Engineer: The target is a nuclear transport factor 2 family protein from Fluviicola.

Target sequence: MIESKLTLDIITETLKGEKYEEQITNQLEHLEEVEYEHTDTGLLIFIEYRKAAKEFWLTDAQLYEVFGESDHELSKVELINEELNIRAETSVHFKNGLIERVEIWNQQGDYPEDDLETWELRQIN

Starting antibody Fv: VH: EVQLVQSGAEVKKPGASVKVSCKASGYTFTRYGIHWVRQAPGQGLEWIGGIRVRSGKTYYRRKFQGRVTMTADTSTSTVYMELSSLRSEDTAVYYCARRAPFEEYPGNAFAYWGQGTLVTVSS VL: DVQVTQSPSSLSASVGDRVTITCRSSQSIDDFPGGSSLSWYLHKPGKAPQLLIYDISNRASGVPDRFSGSGSGTDFTLTISSLQPEDFATYYCLQKDDLIYTFGQGTKVEIK

Backbone model:
């Protein structure tokens, strides 16, 4: 299970309004492992699955319908914490129809090593 | 530099418990899990289980379920593996291991290993 | 639990020989491509295991190019193109499947 509220909030906010929102959201209860990798200005959050997640993976047809020939990623949410000088681009990446990772890339400098205690998420239009 | 330093050799009697430590340095301790692998004399490598340090969640091979407990102490950056109800076939070298970073080594491989701890179970 | 079988269990070879070791799994990596992986390790007595190949075919940092990995589905191969004196060791494949890791039983490569 993903234990980070920030990670869950980014995924949930990113999925709002997506055609297969409910199907992808149902993947979340079958996530078992989250590993983190800091970059200087960002954070990579890797997602792993139990086999039960296969019930909710997007088919090739669904992936083509949503993404066409584009990379399988959704980048719709900005992460903001003005006190820590964070205004970060976020993205949710898919591999084989399952959420694979979340990326955070701060546009205003370094990303903190410690977990954030507060944040605001804003849709990017 | 990533380093995993294990506790020293142990000699135990059948029925006792052993607790092996693995002290991590050179990285943010809570970002990676620690796995345990053993090799008994004349045998191959055997994965025992792993712990996700941040959550304390554990995953054990079924064979060890009920006899193994893994814990983490974030204040000392140390993982412990305790094996109870020891038998002579538990005599082995026990290794802790950490996976490589996902970005460089996708596909979950053990790139960093402790030096090994010999546990001997004899009457 | 996934079963992983290596072949051969042991072999004798000379320096300069081409060596091929196979690993067969009871569970296809294609059945869960996002959550399954296969890696290869070298292990010598008195030393920690050493990662050689990750994600089927990629060499770990510092591993000579005489080591190569290949395979798909249930069948995987480690190849040493020209055996060197330091390559006499026991080799293991490791499959991660679902959250469980399973080693093959090992292949001991001995000097002829």
């Amino acid at each position: 299970m993903i234990e980070s509220k920030l990670t869950l909030d980014i995924i949930t906010e990113t999925l709002k309004g997506e055609k297969y929102e409910e199907q992808i959201t149902n993947q979340l209860e079958h996530l078992e492992e989250v590993e983190y990798e800091h970059t200087d200005t960002g954070l990579l959050i890797f997602i792993e699955y139990r086999k039960a997640a296969k019930e909710f993976w997007l088919t090739d047809a669904q992936l083509y319908e949503v993404f066409g020939e584009s990379d399988h990623e959704l980048s719709k949410v900005e992460l903001i914490n003005e006190e820590l000088n964070i205004r970060a681009e976020t993205s949710v990446h898919f591999k084989n129809g399952l959420i694979e990772r979340v990326e955070i890339w701060n546009q205003q400098g370094d990303y903190p090593e410690d977990d954030l205690e507060t944040w605001e998420l804003r849709q990017i239009n | 530099e990533v380093q995993l330093v294990q506790s020293g050799a142990e000699v135990k009697k059948p029925g006792a418990s052993v607790k092996v430590s693995c002290k991590a340095s050179g990285y943010t301790f809570t970002r990676y899990g620690i796995h345990w692998v053993r090799q008994a004399p004349g045998q191959g490598l055997e994965w025992i289980g792993g712990i996700r340090v941040r959550s304390g969640k554990t995953y054990y091979r079924r064979k060890f379920q009920g006899r193994v407990t893994m814990t983490a102490d974030t204040s000392t950056s140390t993982v412990y593996m305790e094996l109870s109800s020891l038998r002579s076939e538990d005599t082995a070298v026990y290794y802790c291991a950490r996976r490589a970073p996902f970005e460089e080594y996708p596909g979950n491989a053990f790139a960093y290993w402790g030096q090994g701890t010999l546990v001997t179970v004899s009457s | 639990d996934v079963q992983v079988t290596q072949s051969p269990s042991s072999l004798s070879a000379s320096v300069g020989d081409r060596v091929t070791i196979t690993c067969r799994s009871s569970q296809s990596i294609d059945d869960f491509p996002g959550g399954s992986s296969l890696s290869w390790y070298l292990h010598k007595p008195g030393k920690a295991p050493q990662l050689l190949i990750y994600d089927i075919s990629n060499r770990a940092s510092g591993v000579p190019d005489r080591f190569s990995g290949s395979g798909s589905g249930t069948d995987f191969t480690l190849t040493i193109s020209s055996l060197q004196p330091e390559d006499f060791a026991t080799y293991y494949c490791l499959q991660k499947d679902d959250l469980i890791y399973t080693f093959g039983q090992g292949t001991k490569v001995e000097i002829k």

Analyst: Every structure and binding effect discussed here is inferred by computation, not measured.

Engineer: Numbering sequentially along each chain, the first trial is light P33L in CDR-L1. What happens?

Analyst: It is predicted to diminish binding. Leucine is larger than proline and frees the backbone, but neither design has a reliable placement on the target, so contacts cannot explain the loss.

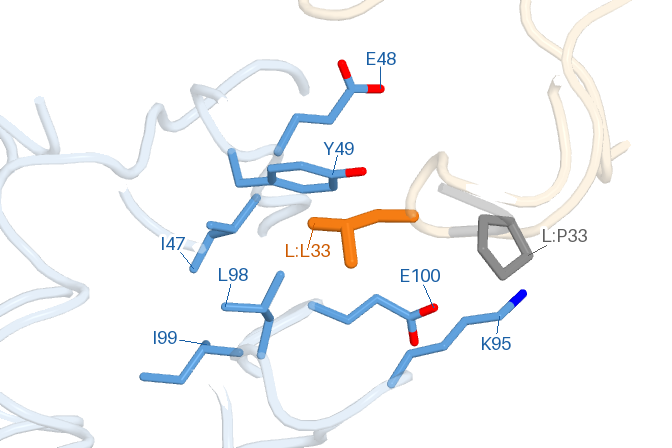
Light P33L near target Y49 and K95, with the old binder overlaid on the new pose, the old side chain gray, the new orange and target residues blue. The close-ups each come from a single predicted structure, whose polar contacts are dashed; the text follows the consensus of the predictions, so the two can differ.

Engineer: What about light L99K in CDR-L3?

Analyst: This change is also expected to diminish binding. A hydrophobic side chain becomes positively charged, though what either touches remains uncertain.

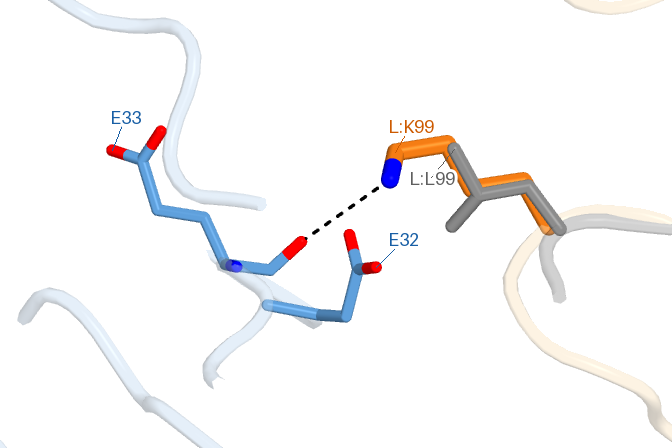
Light L99K near target E32 and E33, with the old binder overlaid on the new pose.

Engineer: And light D97S, removing a negative charge from that loop?

Analyst: Predicted binding is about the same. Without a dependable model of the complex, that says little about the aspartate's role.

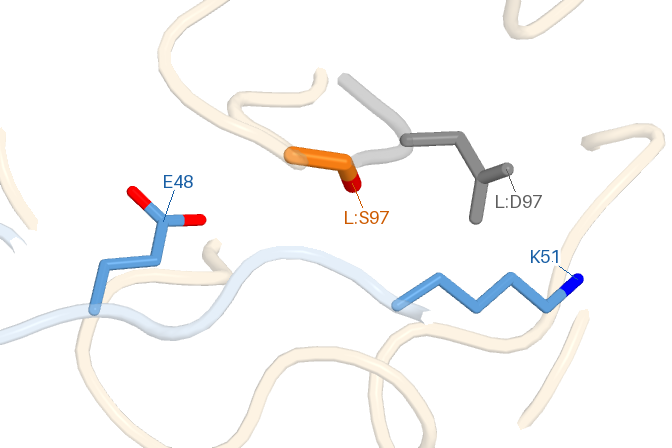
Light D97S beside target E48 and K51.

Engineer: Light F32Y adds a hydroxyl in CDR-L1. Does it matter?

Analyst: It leaves computed binding essentially unchanged. The aromatic ring is preserved, but its position against the target is unresolved.

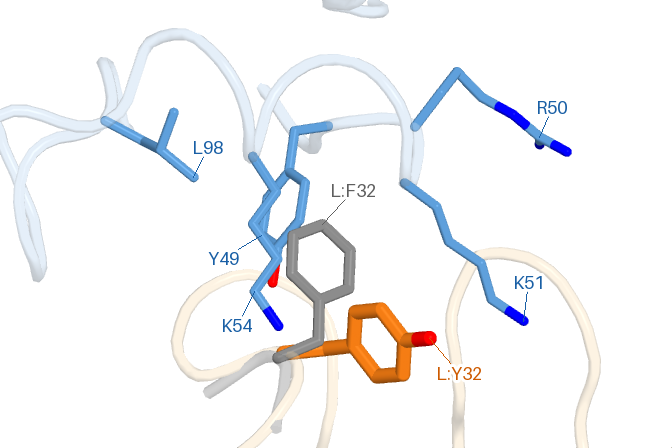
Light F32Y with target Y49 and K54.

Engineer: How does heavy R31V fare in CDR-H1?

Analyst: Valine is predicted to diminish binding. It replaces a long, charged side chain with a branched, hydrophobic one, and again there are no trustworthy contacts to compare.

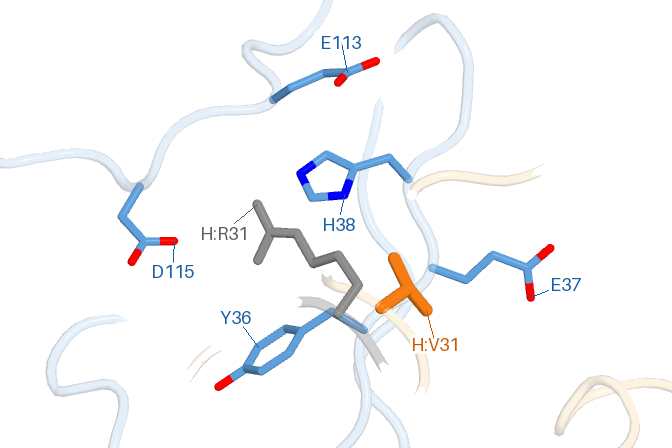
Heavy R31V near target Y36 and H38.

Engineer: What does light K96G do in CDR-L3?

Analyst: The prediction is diminished binding. Glycine removes a positive charge and may loosen the loop, but the complex is too uncertain to assign a cause. The starting design remains the parent.

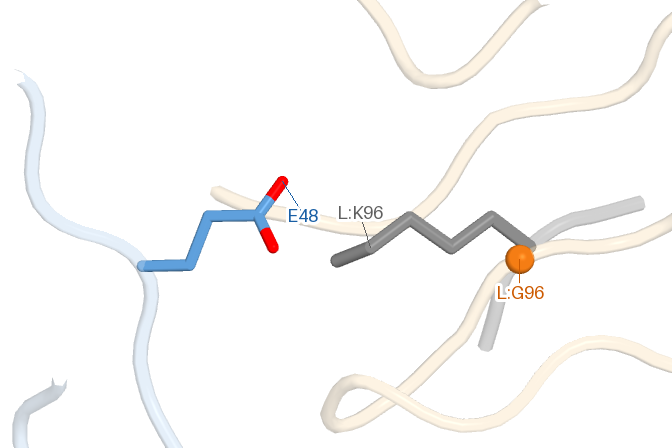
Light K96G beside target E48.

Engineer: Back in CDR-H1, what about heavy R31N?

Analyst: It is predicted to boost binding greatly, and this design becomes the parent. Where the arginine design had no clear placement, heavy N31 rests against target Y36, and their backbones form a hydrogen bond. Arginine and valine have the same backbone groups, so the inference is that a compact, polar side chain permits this close approach better than a long or hydrophobic one.

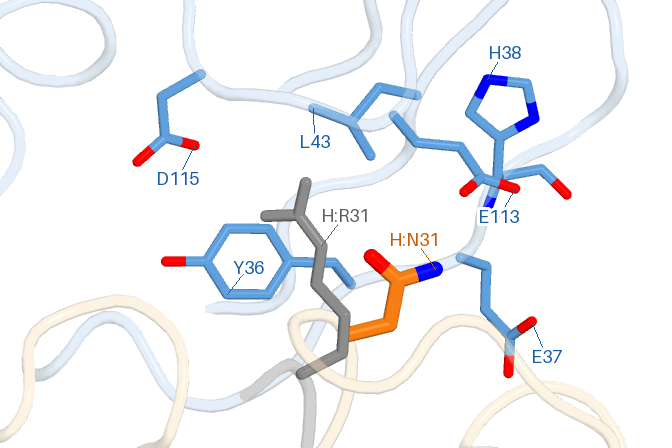
Heavy R31N with target Y36, E37 and H38.

Engineer: On that parent, what follows from heavy R99V in CDR-H3?

Analyst: Modelled binding diminishes. The arginine lies against target E35 and forms salt bridges with target E35 and E48, whereas valine only grazes E35. The bridge from heavy R52 to target E32 also disappears. A short, neutral side chain seems poorly matched to this acidic patch.

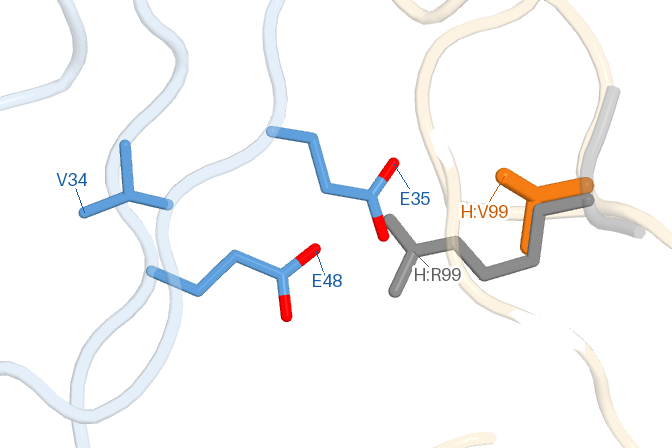
Heavy R99V near target E35 and E48.

Engineer: And heavy R54M in CDR-H2?

Analyst: That is predicted to diminish binding sharply. Methionine preserves the packing against target Y36 but gives up arginine's packing and salt bridge with target D115. Length alone appears insufficient without the charged tip.

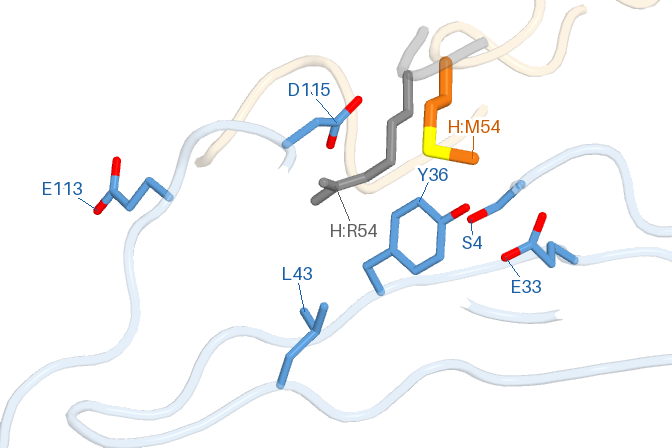
Heavy R54M with target Y36 and D115.

Engineer: Heavy R99K exchanges one positive residue for another. How does it compare?

Analyst: It is expected to diminish binding. Lysine keeps the salt bridges to target E35 and E48 but loses the packing against E35, and a new contact between light P33 and target N96 does not compensate. Taken with valine, this suggests that arginine's broad, flat end matters as well as its charge.

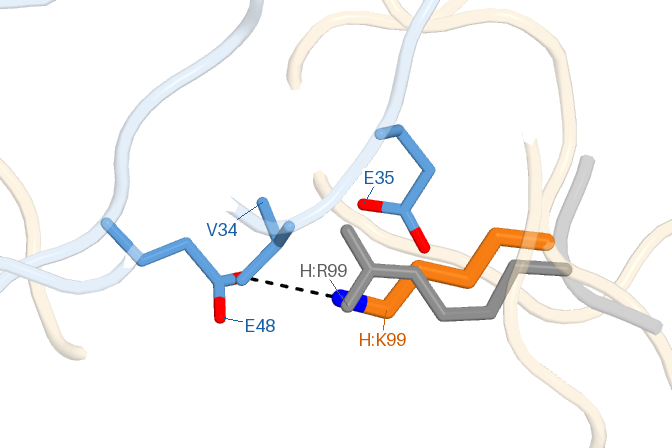
Heavy R99K beside target E35 and E48.

Engineer: What comes of light F32I in CDR-L1?

Analyst: Predicted binding holds roughly steady, so the parent stays. Phenylalanine touches target Y49 and K54, while isoleucine keeps only Y49, and heavy E103 loses its contact with target L44. With tyrosine also neutral earlier, this position seems to accept several bulky side chains.

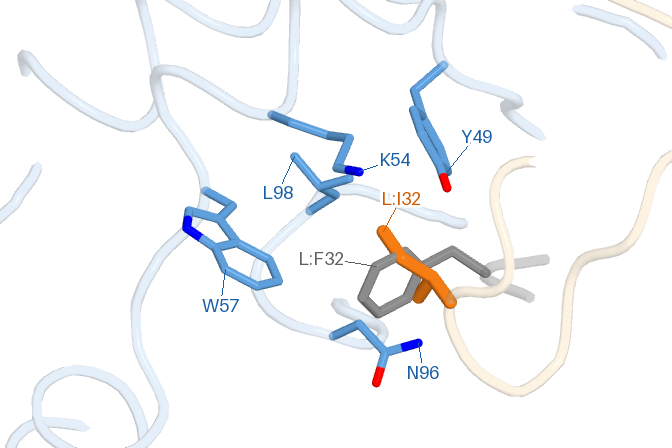
Light F32I near target Y49, K54 and W57.

Engineer: Heavy T28D puts an acid in CDR-H1. What is the result?

Analyst: The change is predicted to diminish binding severely. Threonine sits against target E113 and hydrogen bonds to it, whereas aspartate brings a negative charge close to that glutamate, probably repelling it. Heavy R99 also loses its bridge to target E35. New backbone hydrogen bonds, from heavy G33 to target E35 and light F32 to target Y49, do not offset this, nor does light P33 meeting target W57.

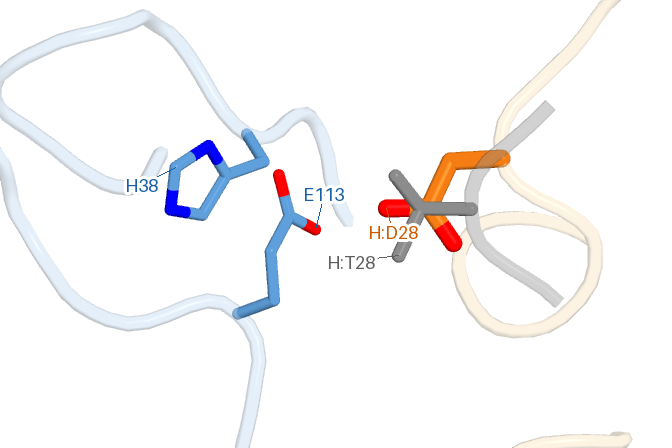
Heavy T28D with target H38 and E113.

Engineer: How about heavy F102R in CDR-H3?

Analyst: It is predicted to boost binding, and it joins heavy R31N in the parent. Phenylalanine leans on target F46. Arginine retains that contact and adds packing and salt bridges with target E35 and E48, although heavy E103 no longer touches target L44. Its hydrocarbon stem and charged tip plausibly suit a site where an aromatic ring borders acids.

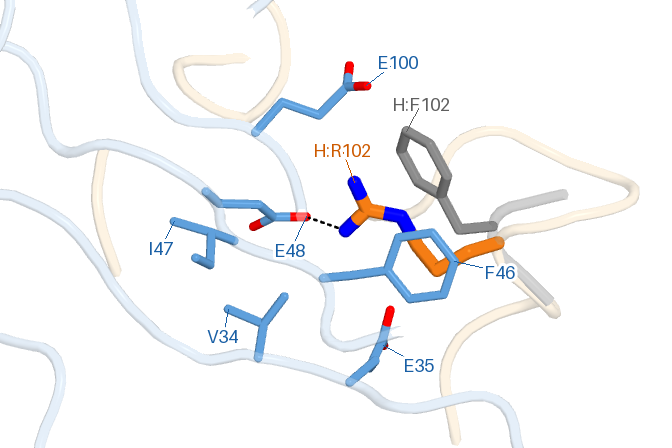
Heavy F102R among target E35, F46 and E48.

Engineer: Does light G34I, adding bulk to CDR-L1, make a difference?

Analyst: Hardly any to computed binding, so it is not kept. Glycine only brushes target E48 and Y49, while isoleucine rests against target K95. Heavy R102 and E103 gain backbone hydrogen bonds to target E37, and light D98 trades its hydrogen bond to the target K51 backbone for a salt bridge with target R50. Meanwhile, heavy K57 loses its bridge to target E3, and light L99 its contact with target E32. These shifts may cancel.

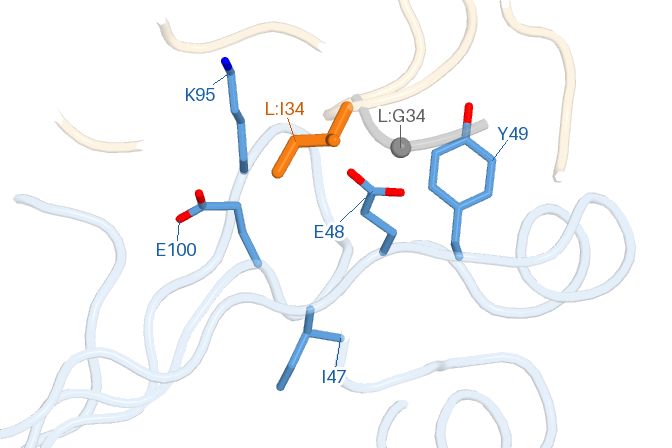
Light G34I near target E48, Y49 and K95.

Engineer: What happens with heavy S55Q in CDR-H2?

Analyst: Expected binding stays level, and the parent keeps serine. That serine scarcely reaches target E3. The longer glutamine hydrogen bonds to target E33 and Y36, and heavy Y59 gains a hydrogen bond to target E32. Such bonds may only repay the cost of shedding water and ordering a flexible side chain.

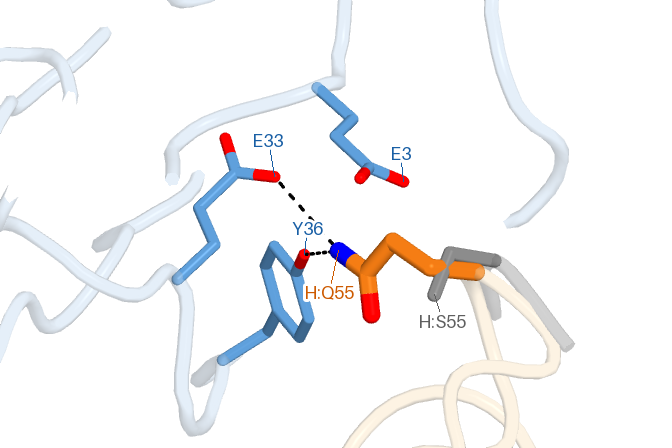
Heavy S55Q with target E3, E33 and Y36.

Engineer: And light D30N, turning an acid into an amide in CDR-L1?

Analyst: Binding is predicted to be much the same, so the change is not carried forward. Aspartate packs and forms a salt bridge with target K54, while asparagine has no lasting target partner. Heavy K57 again loses its bridge to target E3, and light D98 switches from the target K51 backbone to a bridge with target R50. The pairing with target K54 looks dispensable, or at least replaceable.

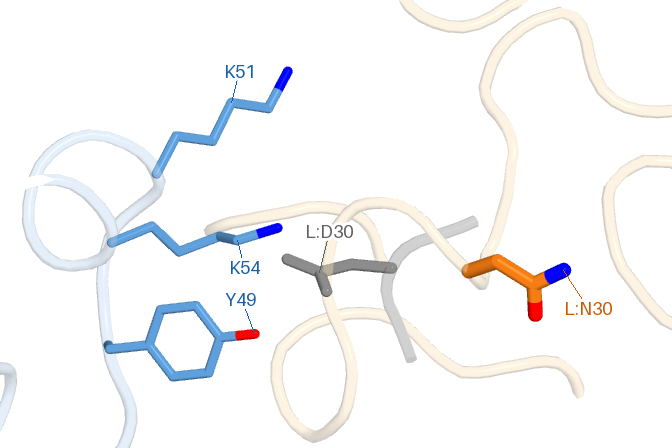
Light D30N beside target K51 and K54.

Engineer: What does heavy R99Y do in CDR-H3?

Analyst: Tyrosine is predicted to diminish binding greatly. It lies against target E35 but cannot reproduce the salt bridges to target E35 and E48. Added hydrogen bonds, from heavy Y59 to target E32 and the heavy R102 backbone to target E37, fall short of compensating. Even with heavy R102 engaging the same acids, arginine appears to be the best fit tried here.

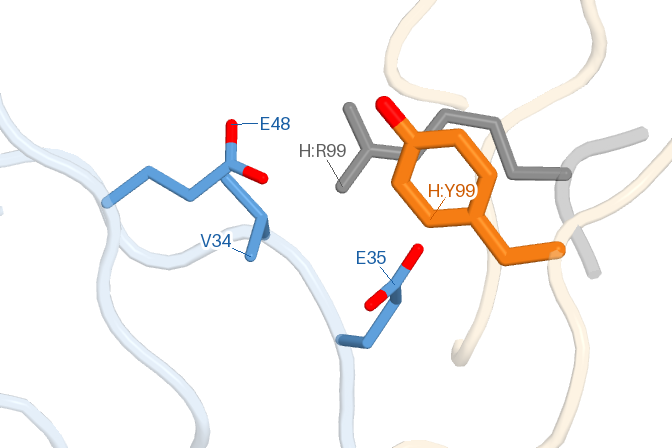
Heavy R99Y near target E35 and E48.

Engineer: Which design is best overall?

Analyst: The one carrying heavy R31N and F102R, which together are predicted to boost binding far beyond the start.

Its sequence is: VH: EVQLVQSGAEVKKPGASVKVSCKASGYTFTNYGIHWVRQAPGQGLEWIGGIRVRSGKTYYRRKFQGRVTMTADTSTSTVYMELSSLRSEDTAVYYCARRAPREEYPGNAFAYWGQGTLVTVSS VL: DVQVTQSPSSLSASVGDRVTITCRSSQSIDDFPGGSSLSWYLHKPGKAPQLLIYDISNRASGVPDRFSGSGSGTDFTLTISSLQPEDFATYYCLQKDDLIYTFGQGTKVEIK

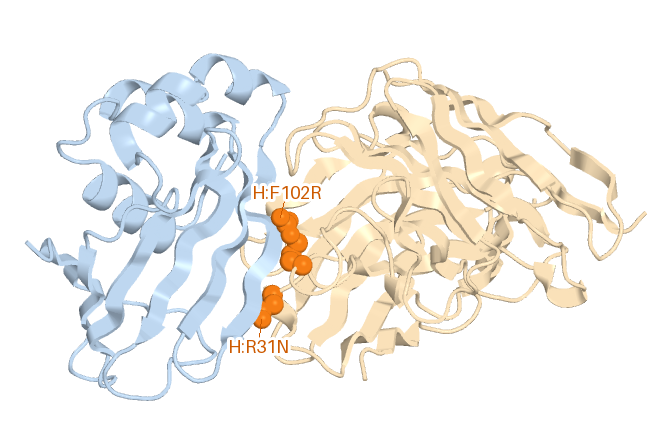
The whole final complex, with the target pale blue, the binder pale orange and heavy R31N and F102R as orange spheres.

Engineer: What does this target want from a binder?

Analyst: The predictions favor positive side chains facing its acidic surface. Arginines at heavy 99 and 102 engage target E35 and E48 on the strands, with heavy R102 also covering target F46, while heavy R54 spans target Y36 and D115. They also favor a compact, polar residue at heavy 31, where asparagine pairs with the target Y36 backbone and, in the final model, hydrogen bonds to target H38.

Around these, heavy R52 and K57 form salt bridges with target E32, light K96 pairs with target E48, and light L99 rests against target E32 and R50. Both light residues look worth keeping, although their trials lacked reliable structures. There is more latitude at light 30, 32, 34 and 97 and at heavy 55.

The predictions disfavor an acid at heavy 28 beside target E113, losing the charge at heavy 54, leucine for light P33, and replacing heavy R99, even with lysine. Extra hydrogen bonds alone do not guarantee a predicted boost.